# Nanobody substitutions against a DUF3368 protein

The target is a bacterial DUF3368 domain-containing protein. Its binding site is a mostly helical surface, mixing hydrophobic side chains with arginines and bordered by loop aspartates.

Target sequence: MPDAWIINASPLILFARINRLDLFGQLAPNIHIPATVLEEVSSGAAKDSSAHRAIAWAKAYQCPNIPVPPSVERWDLGPGETQVIARCLAGNFWAVLDDRMARRCISAHNLNMIGSLGVILRAKDRGLIDTAKPWVYKLREAGMYVSEELIQQALAALGEGP

Starting nanobody (VHH) sequence: QVQLQESGGGLVQAGGSLRLSCAASGSSLSDYLVDWDRQAPGKQRELVATILIRGGTEYADSVKGRFTISRDNAKNTVYLQMNSLKPEDTAVYYCNALKRVGRGFYAEYWGQGTQVTVSS

Here is the predicted structure of the unmutated complex.
């Protein structure tokens, strides 16, 4: 069990859009959100009213940025993703992020992560939601980039096939 | 379109060496993050080694010190030098190329895989 989840901008925005930011608090033992991640969410706020809800919710969990090790910096990830991964190297934490290249970096550093799709699947498994399928499709409608093939594989693993 | 072709697999005794090649056609690999992944029977595919666009490398703990990934942009090829091979290295090895093409958008290509079998 990790000490905390370190949450990136994409999951924050997506779960704000589906009105389920509550799932993070119900699933994570603690939550930390780097200052750079909040800056990224804030830069989109004028274009997305859900960003205001994400910022309001996330401020309680804000933590300062930390120095980035060269082994993470050389991946040329986004600034928020970089801070999330740097924190995960400094403690027993799970990264909450969706970016494919960030996932490769996580894997290369033998760190743990959960993506937005995984949060829904874990919520179902923990009994926080009755079925995963409608929430997974709401996430995709909200902007989660995921193939139908991956969705079907994930739902089948939960016994929610077609 | 990028097409990736792995080669260099085969049967080798424990303690032996193999060199895998991932040759690309259709586009230059110089703009891509390139991985070697492997999948043993009944197991999930796992990352083995990564070479970044600027030349940095990362390795899974299980292969550090034994495997070396390298890139030859003139030949449009990425290599995996595998030394001190162990039976647990037995797997199909896949080459993967990944490039960011926009915010949150990627081009990703996989090779068909090459079998590596390490006998005791």
């Amino acid at each position: 069990m990790p000490d905390a989840w370190i949450i990136n901008a994409s999951p924050l925005i997506l779960f704000a859009r589906i009105n389920r930011l509550d799932l993070f608090g119900q699933l994570a033992p603690n939550i930390h959100i780097p200052a750079t991640v909040l800056e990224e969410v804030s830069s989109g706020a004028a274009k997305d009213s859900s960003a205001h809800r994400a910022i309001a919710w996330a401020k309680a969990y804000q933590c300062p940025n930390i120095p980035v090790p060269p082994s993470v910096e050389r991946w040329d990830l986004g600034p928020g993703e970089t801070q999330v991964i740097a924190r995960c190297l400094a403690g027993n934490f799970w990264a909450v992020l969706d970016d494919r290249m960030a996932r490769r970096c996580i894997s290369a550093h033998n760190l743990n992560m959960i993506g937005s799709l995984g949060v829904i699947l874990r919520a179902k498994d923990r009994g926080l939601i009755d079925t995963a399928k409608p929430w997974v499709y709401k996430l995709r409608e909200a902007g989660m980039y995921v193939s139908e093939e991956l969705i079907q594989q994930a739902l089948a693993a939960l016994g929610e096939g077609p | 379109q990028v097409q990736l072709q792995e080669s260099g697999g085969g049967l080798v005794q424990a303690g032996g060496s193999l060199r895998l090649s991932c040759a690309a056609s259709g586009s230059s690999l110089s703009d891509y993050l390139v991985d070697w992944d492997r999948q043993a029977p009944g197991k999930q595919r796992e990352l083995v080694a990564t070479i970044l666009i600027r030349g940095g490398t990362e390795y899974a703990d299980s292969v550090k010190g034994r495997f070396t990934i390298s890139r030859d942009n003139a030949k449009n090829t990425v290599y995996l030098q595998m030394n001190s091979l162990k039976p647990e290295d037995t797997a199909v090895y896949y080459c993967n190329a990944l490039k960011r093409v926009g915010r949150g958008f990627y081009a990703e290509y996989w090779g068909q895989g090459t079998q590596v079998t390490v006998s005791s």

Numbering is sequential along each chain and follows no antibody scheme. All structures and binding effects here are computed, not measured.

Initially, the binder's CDR2 meets target R74, W75 and D76, while CDR3 covers target D99, R100, M101 and R104. Each mutant is built on and compared with the working design, the best so far. Substitutions are always in the binder.

## L52->Y + G104->Y

L52 in CDR2 rests against target R74 and W75, while G104 in CDR3 has no lasting contact. When modeled, the pair appears to impair binding severely. No reliable pose emerges. Tyrosine may be too bulky beside target W75, though losing glycine's flexibility could also matter.

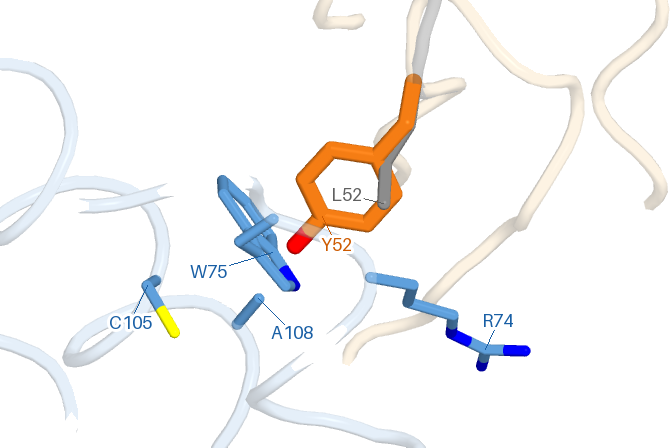
L52->Y is overlaid on the earlier pose near target R74 and W75, with the old side chain gray, the new one orange and target residues blue. These views use one predicted model apiece and draw its polar contacts as dashes; some don't hold up in repeat predictions, and the text doesn't count them.

## Y106->F

Y106 in CDR3 lies against target D99, R100 and M101 and hydrogen-bonds to D99. With Y106->F present, the binder's predicted hold stays about the same, and tyrosine is kept. Phenylalanine still touches target D99 and R100, but loses the hydrogen bond and M101 contact. Binder T57 also loses its backbone bond to target R74. The ring probably matters more than the hydroxyl.

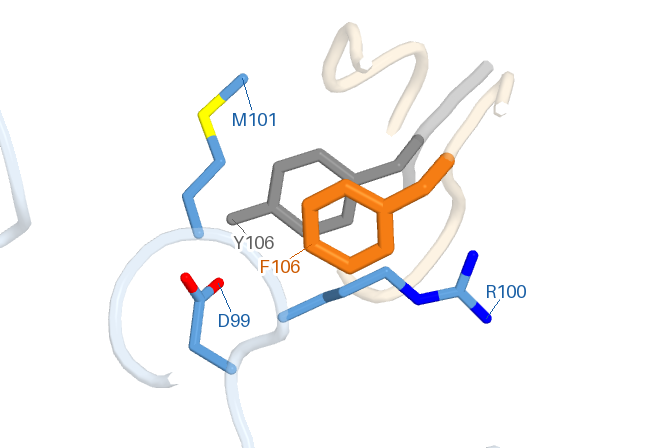
Y106->F is shown with target D99, R100 and M101.

## R54->M

R54 in CDR2 forms a salt bridge with target D76. The predicted effect of R54->M on binding is unfavorable. The mutant cannot be placed with confidence, but neutral methionine plausibly forfeits the attraction to that aspartate.

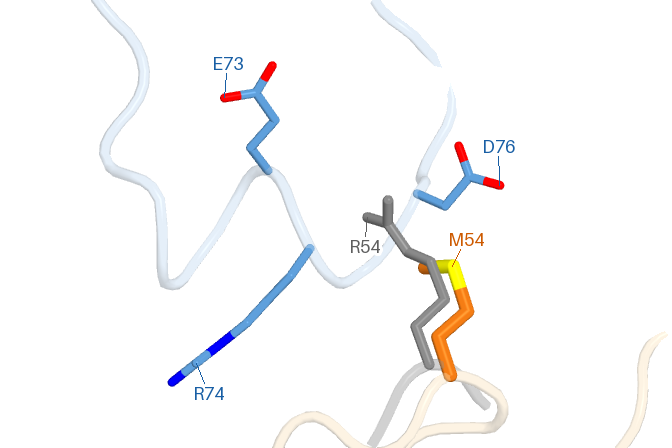
R54->M is shown with target E73, R74 and D76.

## R54->E

This substitution reverses the charge facing target D76. Swap in R54->E and the nanobody ends up a weaker binder in the prediction. Its pose is uncertain, though repulsion between carboxylates is a reasonable explanation.

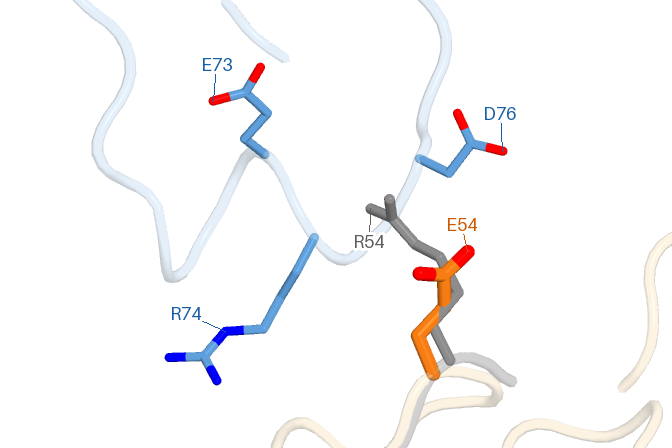
R54->E appears beside target E73, R74 and D76.

## N96->Y + L98->K

In CDR3, N96 grazes target R104, and L98 nestles against target R100, M101 and R104. The pair is flagged for a large predicted affinity loss. No dependable pose results. Lysine would bring positive charge between two arginines and tyrosine could crowd the site, so either may be responsible.

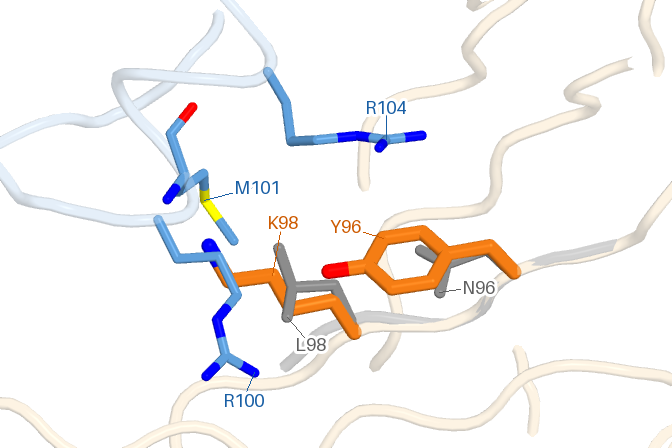
N96->Y + L98->K is overlaid on the earlier pose near target R100, M101 and R104.

## R54->K + E58->Y

R54 pairs with target D76, while E58, also in CDR2, pairs with target R74 and touches target W75 and A108. Modeled together, these substitutions appear to impair binding. The new contacts are unresolved. Lysine keeps the charge with less reach, and tyrosine removes a charge, but their effects cannot be separated.

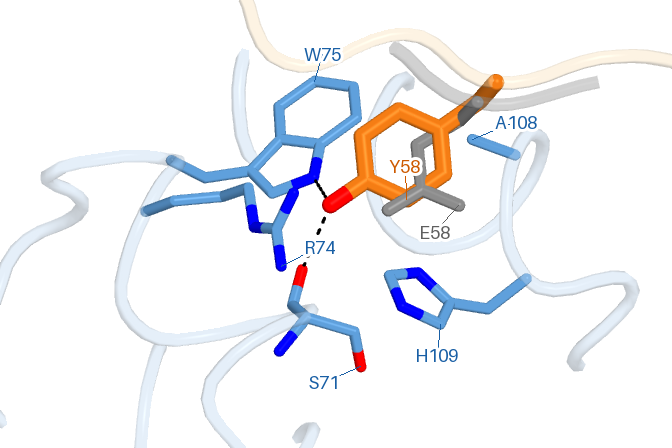
E58->Y is shown with target S71, R74, W75, A108 and H109.

## R54->S + L98->F

R54 bridges to target D76, and L98 contacts target R100, M101 and R104. With both substitutions present, the binder's hold is expected to loosen. The model settles on no clear pose. Lost charge at 54 or an ill-fitting ring at 98 could contribute.

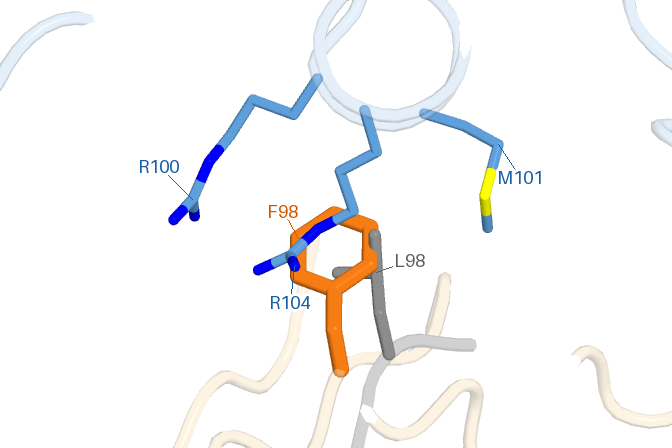
L98->F is shown with target R100, M101 and R104.

## T57->S + R100->I

T57 in CDR2 makes a backbone hydrogen bond to target R74, and binder R100 in CDR3 pairs with target D99. The computed effect on binding is strongly unfavorable, with no trustworthy pose. Serine could keep a backbone bond, which makes the missing arginine the likelier cause, though it is not tested alone.

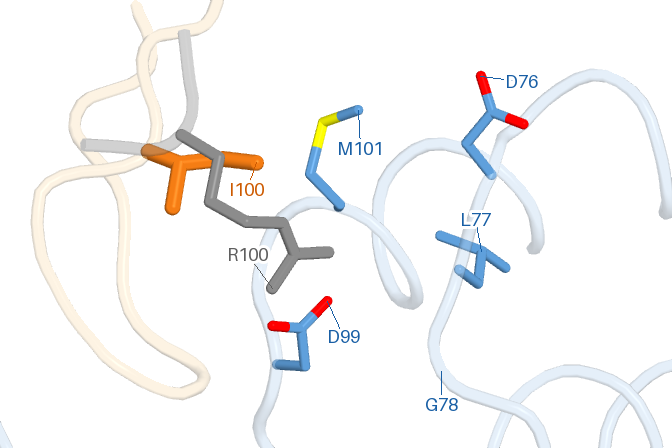
Binder R100->I is shown with target D76, L77, D99 and M101.

## R54->D

A short acidic residue replaces the arginine paired with target D76. Swapping in R54->D gives a weaker predicted binder. Its placement is doubtful. Since neutral methionine also fares poorly, losing arginine may matter more than adding an acid.

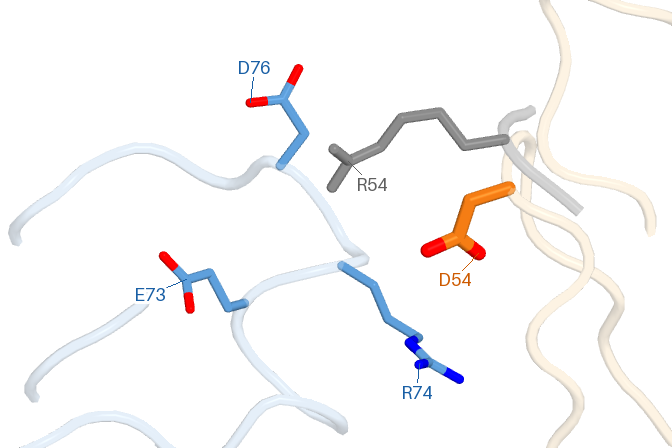
R54->D appears beside target E73, R74 and D76.

## E58->D

E58 reaches target R74 with its charge and leans on target W75 and A108. The prediction flags E58->D for an affinity loss. No firm pose is available, but the charge is unchanged, so the shorter side chain probably lacks the necessary reach.

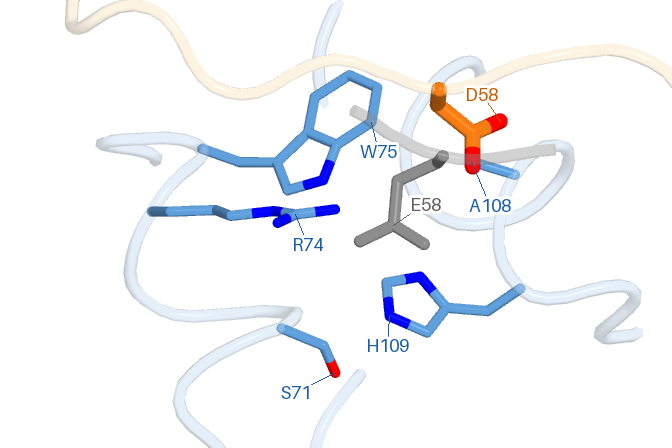
E58->D is shown with target R74, W75 and A108.

## Y106->G + E108->Q

Y106 covers target D99, R100 and M101, while E108 in CDR3 lies along target R100 in a salt bridge. When modeled, this pair appears to impair binding greatly. The bound arrangement is unclear. Removing both a ring and a charge likely undermines the grip around target R100.

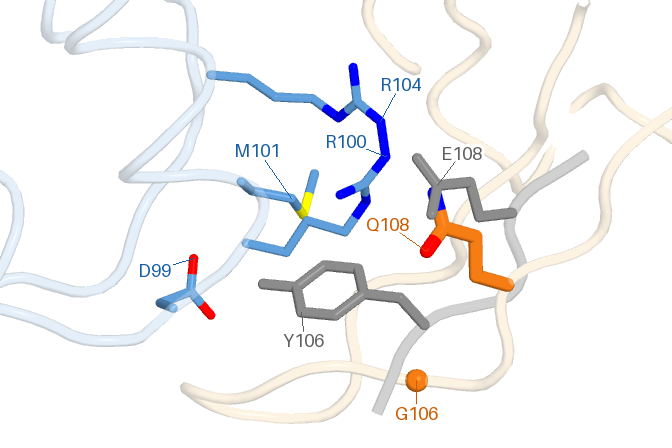
Y106->G + E108->Q is shown with target D99, R100, M101 and R104.

## G102->R

G102 in CDR3 makes no persistent target contact. Provided G102->R is present, the binder's hold is predicted to tighten, and this mutant becomes the working design. Arginine makes no persistent contact either, and binder D35 stops packing against target R104. The contacts do not explain the gain.

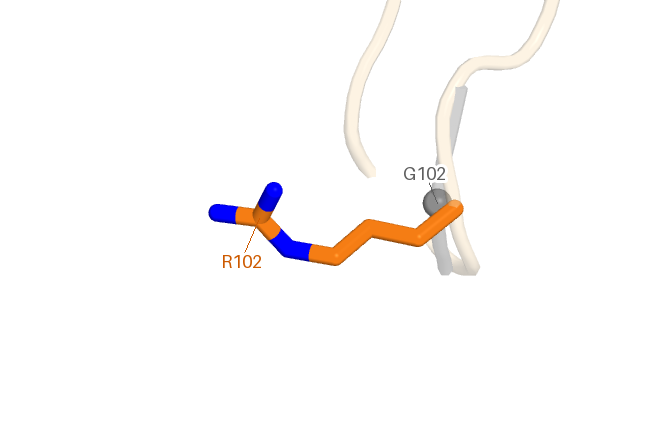
G102->R is shown with no target residue near enough to draw.

## G56->A + E58->Y

G56 in CDR2 brushes target R74, while E58 pairs with that arginine and touches target W75 and A108. The predicted effect is favorable, and both substitutions are carried forward.

A56 still only brushes target R74. Y58 hydrogen-bonds to target W75 and the backbone of target S71, and lies against target W75, A108 and H109. Binder Y59 gains a backbone hydrogen bond to target N110. Meanwhile, binder L33 leaves target M101 and binder R54 loses its bridge to target D76, so that bridge seems dispensable here.

Tyrosine's contacts plausibly outweigh the losses, although alanine may contribute. The earlier setback with R54->K + E58->Y may therefore reflect the lysine or the different background.

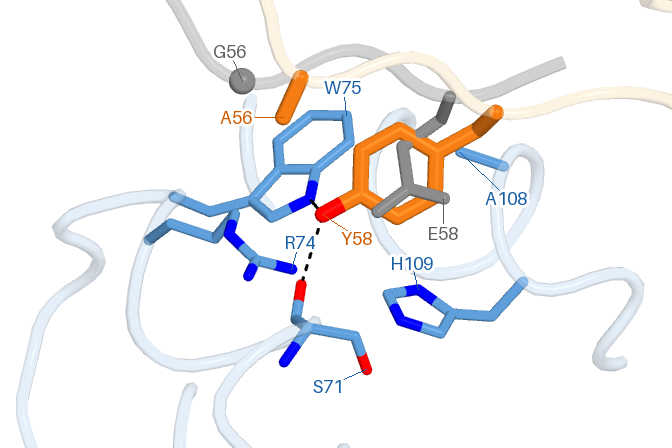
G56->A + E58->Y is shown with target S71, R74, W75, A108 and H109.

## L98->M

L98 sits against target R100, M101 and R104. Swap in L98->M and the nanobody is predicted to bind much like the working design, which keeps leucine. Methionine touches the same residues, suggesting that a similarly sized nonpolar chain suffices.

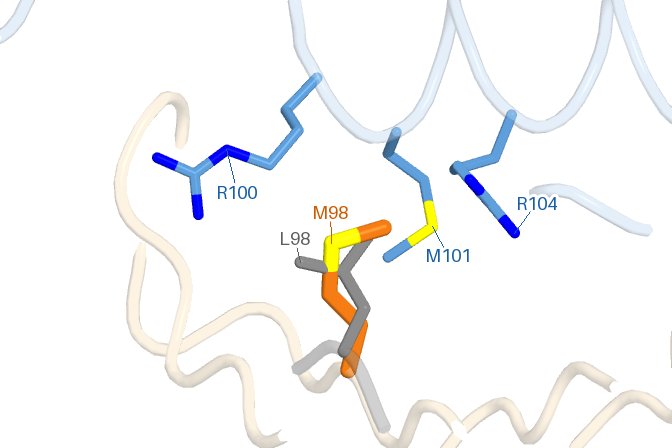
L98->M is shown with target R100, M101 and R104.

## K99->R + Y106->D

K99 in CDR3 has no stable contact, whereas Y106 hydrogen-bonds to target D99 and covers target R100 and M101 as well. The pair is flagged for a large predicted affinity loss.

R99 skims target M101. D106 still touches target R100 but puts negative charge near target D99. Binder L33, R54 and R100 regain their starting contacts, while binder Y59 loses its bond to target N110. Repulsion and the missing ring probably dominate, though neither substitution is isolated.

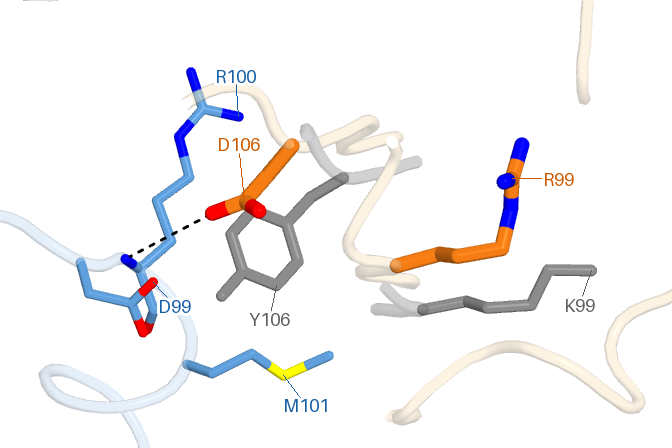
K99->R + Y106->D is shown with target D99, R100 and M101.

## D35->G + A107->D

D35 in CDR1 forms a salt bridge with target R104, and A107 in CDR3 has no lasting contact. Modeled together, the substitutions appear to enhance binding greatly, and both join the working design.

Neither new residue holds a target contact. Binder Y58 gains packing against target S71, and binder E108 loses a salt bridge to target R104. These changes hardly explain so large a gain. Glycine might give that arginine room to settle, but neither substitution can be credited alone.

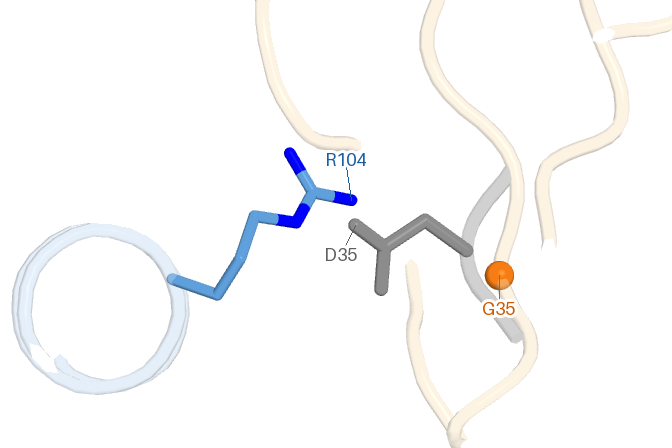
D35->G is shown with target R104.

## Y58->L

Y58 contacts target S71, W75, A108 and H109, hydrogen-bonding to S71 and W75. With Y58->L present, the binder's hold is predicted to loosen sharply, so tyrosine stays. Leucine still touches target W75, A108 and H109, but loses S71 and the hydrogen bonds. Binder Y59 and D61 release target N110, while binder A56 settles against target R74. Nonpolar contact alone seems unable to replace tyrosine's ring and hydroxyl.

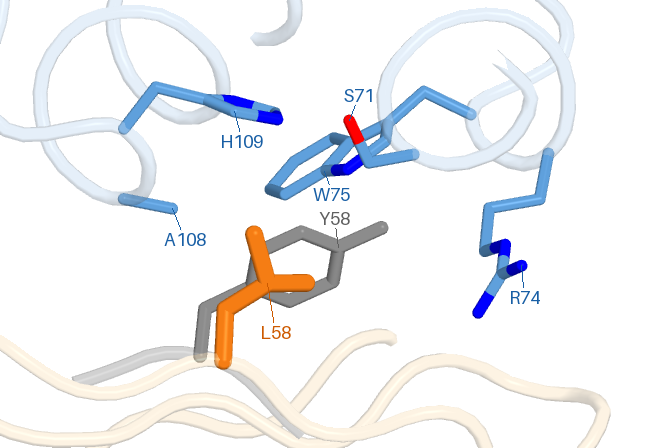
Y58->L is shown with target S71, W75, A108 and H109.

## The resulting design

The best design carries D35->G + G56->A + E58->Y + G102->R + A107->D. It is predicted to bind far better than the start, and its interface is modeled with confidence.

Final sequence: QVQLQESGGGLVQAGGSLRLSCAASGSSLSDYLVGWDRQAPGKQRELVATILIRGATYYADSVKGRFTISRDNAKNTVYLQMNSLKPEDTAVYYCNALKRVRRGFYDEYWGQGTQVTVSS

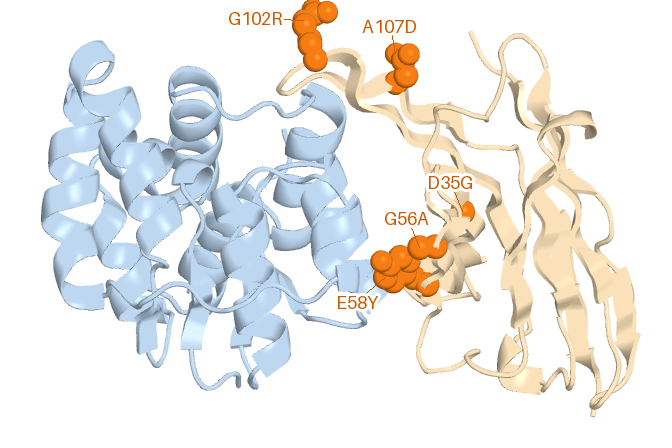
The final complex shows the target in pale blue, the binder in pale orange and the changed side chains as orange spheres.

## What this target wants

Around target W75, the predictions favor tyrosine at binder position 58, combining packing with hydrogen bonds, supported by binder L33, T50 and L52. Binder Y59 and D61 extend the interface to target N110.

Around target R100 and M101, they favor an aromatic ring at binder position 106 and leucine or methionine at 98, with binder E108 supplying a salt bridge. Target R104 is held by binder D37, N96, L33 and L47, apparently without needing an acid at 35. Binder G35 and D107 are favored as a pair, and R102 individually, despite lacking stable contacts.

The predictions argue against aspartate or leucine at binder position 58 and, at least in the starting background, against replacing R54. Paired substitutions also suggest avoiding tyrosine at 52, lysine or phenylalanine at 98, isoleucine at 100, and glycine or aspartate at 106.